The target was an arginine repressor from Phycisphaerae, or possibly one domain of it.

Target sequence: MTRVRRHAMLRQMLNRTPASTQESLVAGLEAQGISVTQATVSRDLAAIGAVRGPEGYRLPEPGMLGAAAPSDDFTRLHAVLREHVLDILPAASLVVIHTAPGHANFLASEIDSVRPRGMVGCLAGDDTIFIATASNKAAGTLSRALNKVIGGKA

Starting binder, 63 residues: SRTLVFRLVRNLGRPPTPAERREFRETAEAFLAALREAFADEADVEVTSDFPRRRLEVRITRR

Predicted structure:
Amino acid sequence: MTRVRRHAMLRQMLNRTPASTQESLVAGLEAQGISVTQATVSRDLAAIGAVRGPEGYRLPEPGMLGAAAPSDDFTRLHAVLREHVLDILPAASLVVIHTAPGHANFLASEIDSVRPRGMVGCLAGDDTIFIATASNKAAGTLSRALNKVIGGKA
Amino acid sequence: SRTLVFRLVRNLGRPPTPAERREFRETAEAFLAALREAFADEADVEVTSDFPRRRLEVRITRR
């Protein structure tokens, strides 16, 4: 109950006015009778697909694929990508990620838990991950963003 | 002619809601379309969904 109500309120607040900090969103929720921590709001913002801009968190417009979330929200994912990814390539509307044998499921589980903006779904084999996106452009954008995380390899 | 098998990462461990079923079906359709586009000239792509077991499985077989 509370989580669903909390997510709905956060979407409403971001649609009406982008917040500049997680603290202002916590305060806004408290004004509506919802008591939460910044850590909870941080997880909620990731779950609803909000992205951090220069003036605060925003919900991206439909069809707009953003860069990876701020590093403090995605620090674990960035570390896991650097450790396990061999390369990242777009293919049509897919992002294809190669890993060492046996690492794909673990890495894909981390990607799925973060839900990078633009991801529709994630498949894993033994050493290959497919991320589905909405379009070829979206796949290219996400591929480039992930490649920046691992050091800019093409 | 090797067959590679891929599985959807998310497994709920419970029956999906109607909204989750729609998302699952849309995801399966997106993967089928994208994989066929990406590999149509090189491989046969089969996508199997098993809603009672909440699985999506993709088999890619090189021609």

The site comprised a largely hydrophobic sheet surface (L94, V120 to A124, F130, A132), a neighbouring helix bearing D112, and loops carrying R115 and D127. The binder's first strand paired with target C122 and A124, while its helix and third strand covered the sheet. All structures and binding effects were computed, not measured. Each mutant was compared with the baseline, the best design up to that point.

T27P was predicted to impair binding. Binder T27 had rested against target V120, and the mutant had no reliable docking mode. Proline lacks an amide hydrogen and probably disturbed the binder's helix.

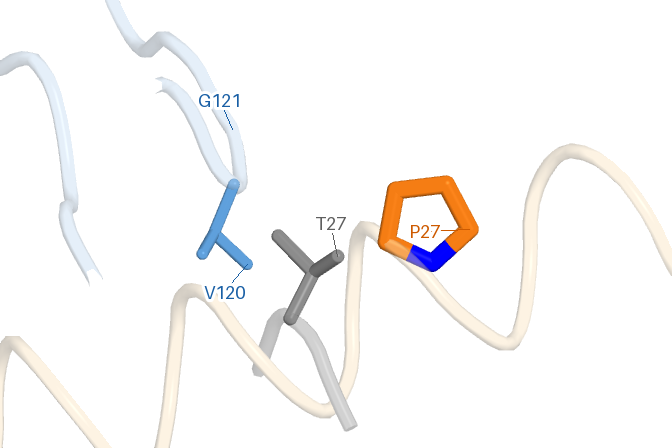
T27P near target V120 and G121, with the old side chain gray, the new one orange and target residues blue. These views use one predicted model apiece and draw its polar contacts as dashes; some don't hold up in repeat predictions, and the text doesn't count them.

F31N was expected to reduce affinity. Binder F31 had reached from the helix across target L94, G121 to L123 and F130 to A132. With asparagine the complex became uncertain, perhaps because a polar amide is poorly suited to burial on this surface.

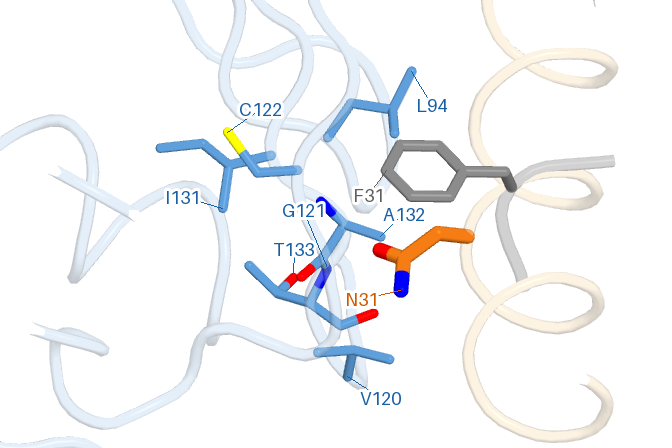
F31N superimposed on the earlier pose, near target L94, C122 and A132.

With V58I, the modelled interface deteriorated. Binder V58, on the third strand, had contacted target L123, and the mutant could not be placed reliably. The added methyl group may have crowded a close fit.

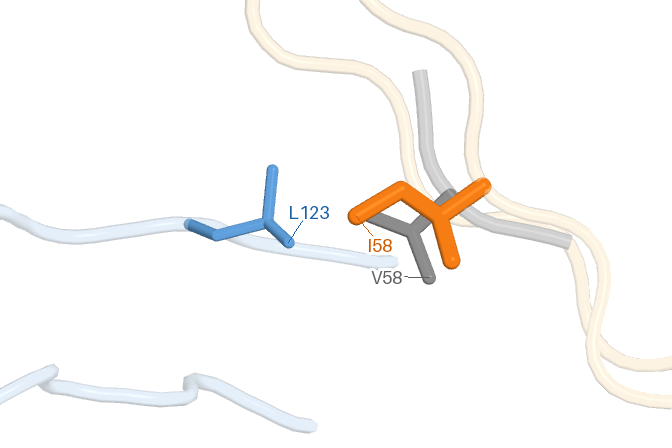
V58I beside target L123.

F31T was predicted to be beneficial and became the baseline. Threonine retained only target L123 and A132 from the ring's partners, but binder L35 gained L123 and binder A38 gained L94, which A34 released. Removing the ring may have let the helix settle differently, while threonine, unlike asparagine, offered a methyl group for packing.

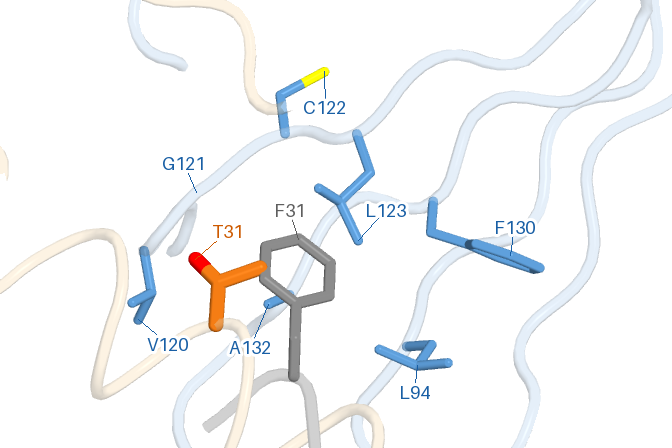
F31T with target L94, L123, F130 and A132.

The combination of V5I, F6I, A38S and F39L was predicted to be strongly deleterious, and no dependable complex emerged. Binder F6 had lain across target L123 to G125, T128 and F130, with F39 also against F130. A38 had met target L94, whereas V5 was peripheral. Losing both aromatic rings was a plausible cause, although no mutation was isolated.

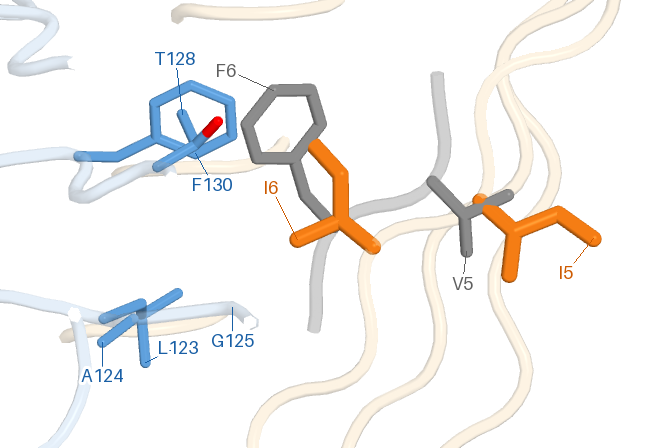
F6I and V5I near target L123, A124, G125 and F130.

V5G, L8V, T31M and A34L together were expected to reduce affinity sharply. Binder L8 and T31 had both contacted target L123, while V5 and A34 only grazed the site. The mutant had no credible placement. Glycine may have loosened the strand, or the larger helix residues may have competed for space.

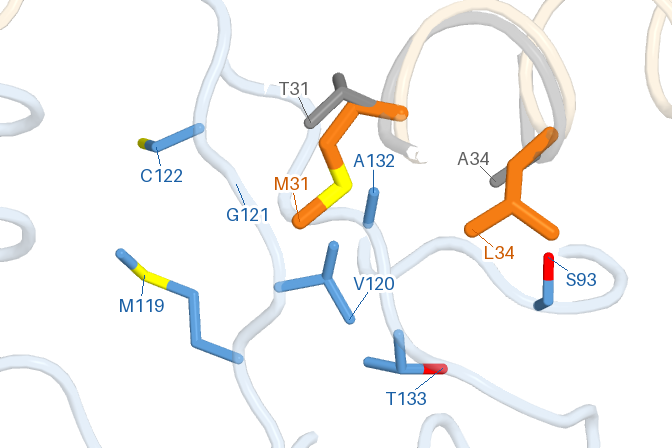
T31M and A34L superimposed on the earlier pose, near target S93, C122 and A132.

The modelled interface also deteriorated greatly with A34G and R54L. Binder A34 had only brushed target S93, L94, A132 and T133, and R54 had no persistent partner. These contacts did not explain why docking became unreliable.

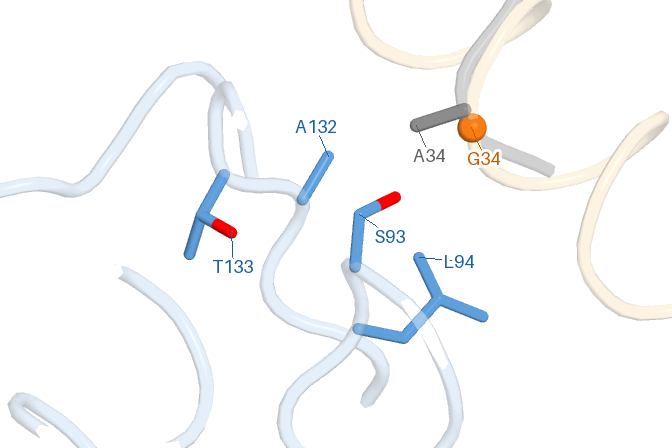
A34G superimposed on the earlier pose, near target S93, L94, A132 and T133.

F6L, L8M, A30P and I60K were jointly predicted to impair binding severely, leaving the complex undefined. The mutations removed the binder's F6 ring, altered its L8 contact with target L123, put proline in the helix near target V120, and introduced a charge near target F130. Any of these could have contributed.

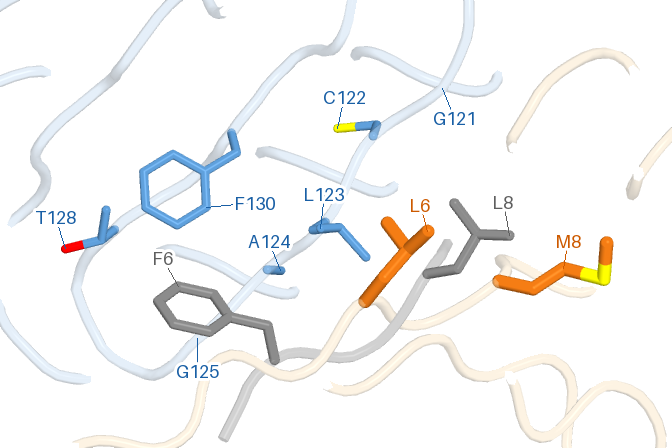
F6L and L8M superimposed on the earlier pose, near target L123, A124 and F130.

A38I alone was predicted to be strongly deleterious. Binder A38 had sat against target L94, and the mutant found no convincing pose. A bulky, β-branched side chain probably did not fit where the helix approached the target so closely.

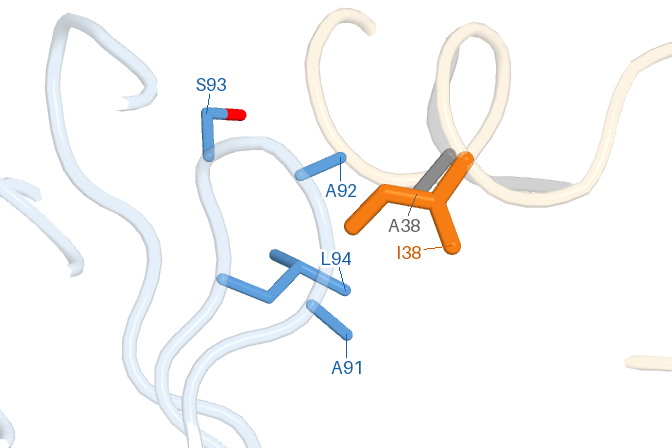
A38I superimposed on the earlier pose, beside target A91 to L94.

V9S with A33R was expected to reduce affinity. Binder V9 had contacted target A108, S109 and D112 and made a backbone hydrogen bond with C122. Serine kept none of this, and binder R10 lost its packing against target R115. Position 33 had no lasting target contact before or after, so the disengaged strand end seemed the likelier cause.

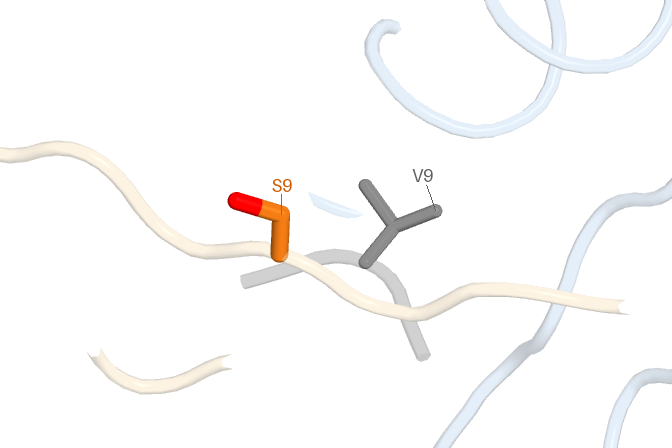
V9S with the old binder superimposed on the new pose, and no target residue close enough to draw.

V9S combined with R21L, S49P and I60L was predicted to be neutral, and the baseline was kept. Serine again lost the valine's contacts, and the binder shifted, drawing R10 away from target D112 and R115 and L35 away from target L123. Positions 21 and 49 remained outside the interface. Binder L60, however, packed against target F130, which isoleucine had only skimmed, possibly offsetting the losses.

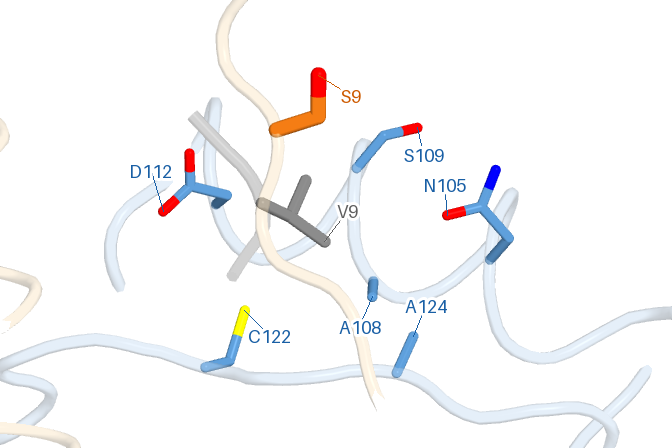
V9S near target A108, S109, D112 and C122.

F6L, V9A, R10F and A38T were predicted to impair binding greatly. The binder gave up the F6 ring, the V9 side chain's reach toward the target helix and the R10 salt bridge to target D112, while adding bulk beside target L94. No reliable complex was obtained, and the effects could not be separated.

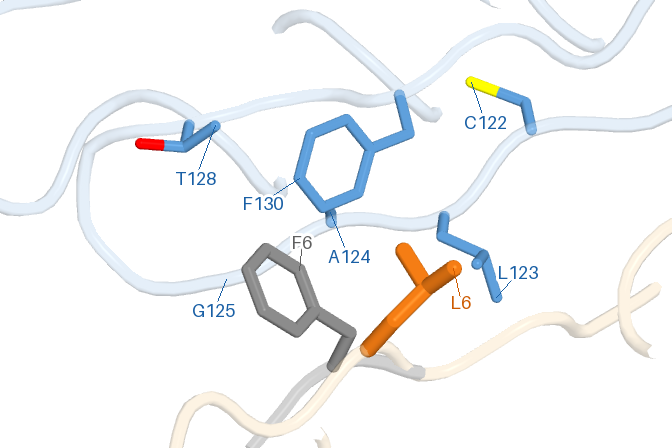
F6L superimposed on the earlier pose, near target L123, G125, T128 and F130.

L4R, L8R, T31M and A34G were expected to enhance affinity greatly, and all four entered the baseline. Binder R4 formed a salt bridge with target D127, where leucine had made no steady contact. M31 added target C122 and F130 to the L123 and A132 contacts of threonine, whereas R8 and G34 touched the target only lightly. Binder T27 gained a hydrogen bond to the target V120 backbone and contact with G121, and A30 settled on V120. Binder V9 lost target A108, S109 and its bond to C122. T31M and A34G had each appeared in an unfavorable mutant, so their effects seemed to depend on context. Glycine may have made room for the helix to seat methionine, but no single mutation could be credited.

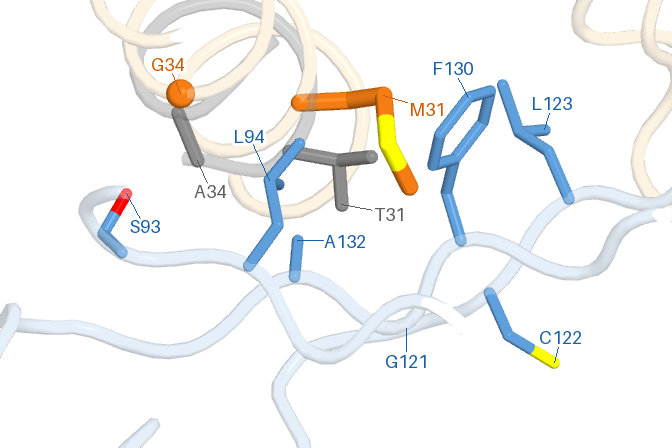
T31M and A34G with the old binder superimposed on the new pose, near target L94, C122, L123, F130 and A132.

I60L by itself was predicted to improve binding and was carried forward. Both residues contacted target F130 from the binder's third strand, so the contacts alone did not explain the gain. Leucine, branching farther from the backbone, may have fitted the ring better.

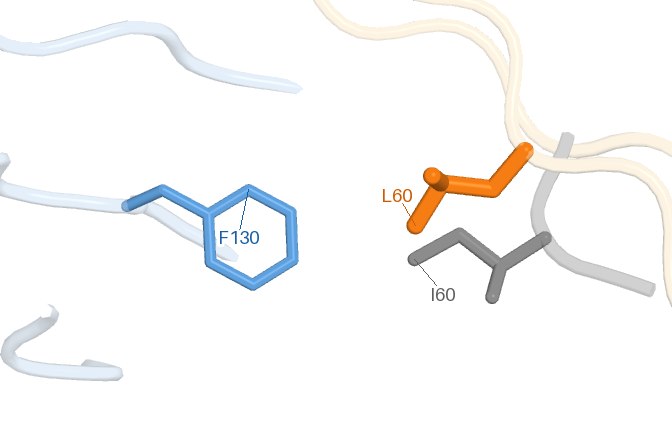
I60L beside target F130.

The modelled interface improved with T27I and A28V, and both were retained. Binder I27 exchanged the threonine's hydrogen bond to target V120 for nonpolar contact with that residue, and still touched G121. V28 stayed clear of the target. Binder R8 gained a salt bridge to target D112 and a hydrogen bond to the C122 backbone. Better packing and this polar anchoring probably both helped, though the two mutations were not tested separately.

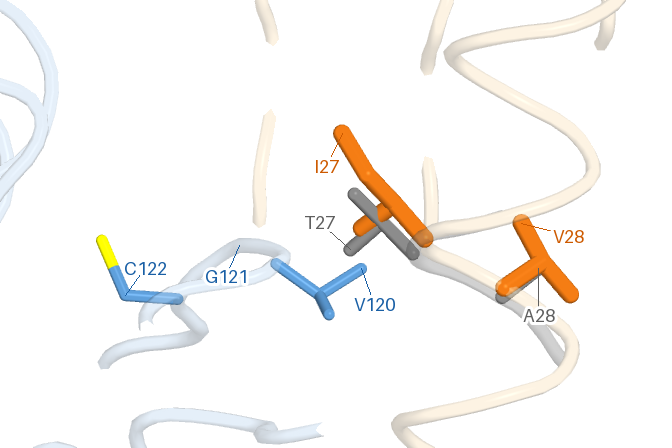
T27I and A28V near target V120, G121 and C122.

A30V with L35E was predicted to be strongly deleterious, and the binder no longer docked convincingly. Binder A30 had lain against target V120, and L35 against L94 and F130. Burying a carboxylate among these hydrophobic residues was likely costly, although valine may also have crowded the helix contact.

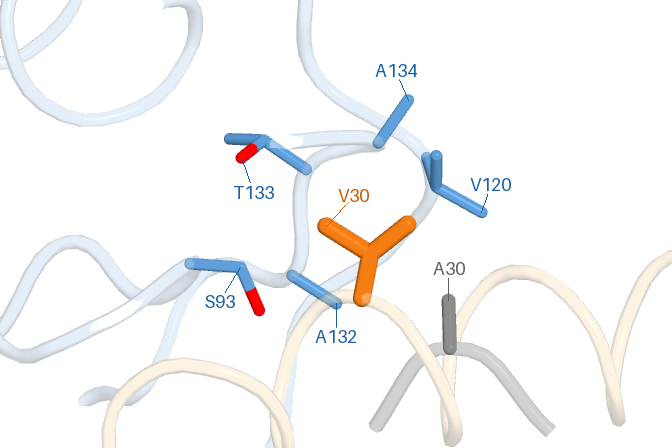
A30V superimposed on the earlier pose, near target S93, V120 and A132.

The best design overall carried L4R, L8R, T27I, A28V, F31M, A34G and I60L. Its interface was modelled with confidence, and it was predicted to bind far better than the starting binder.

Final sequence: SRTRVFRRVRNLGRPPTPAERREFREIVEAMLAGLREAFADEADVEVTSDFPRRRLEVRLTRR

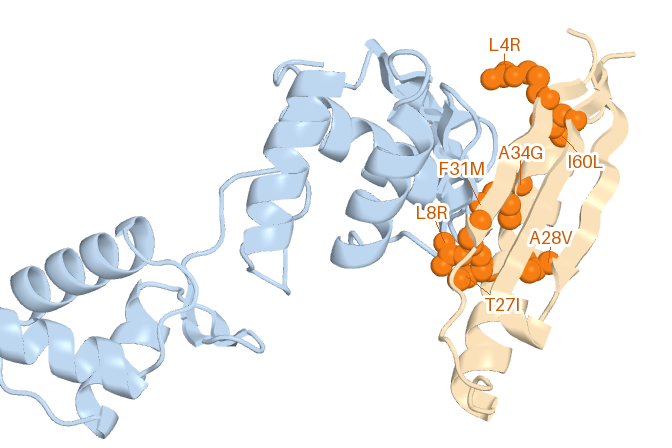
The final complex, with the target pale blue, the binder pale orange and side chains differing from the start as orange spheres.

The predictions favored a binder that paired its first strand with the target, through the backbones of binder R7 and target A124, and covered the sheet with well-fitted nonpolar side chains. Binder F6, M31, L35, F39, L56, V58 and L60 enclosed target L123 and F130, while I27 and A30 covered V120. Size appeared to matter as much as hydrophobicity: valine was preferred to isoleucine at 58, leucine to isoleucine at 60, and alanine to isoleucine at 38. Methionine at 31 was favored in a combination that included glycine at 34. Around the rim, the preferred design matched charges, with binder R4 facing target D127, R8 and R10 facing D112, and E23 facing R115.

The predictions argued against proline in the binder's helix, asparagine at 31 and added bulk at 38. Replacing F6, enlarging A30 or A34, and placing charge at 35 or 60 also appeared unfavorable, although these were seen only alongside other mutations.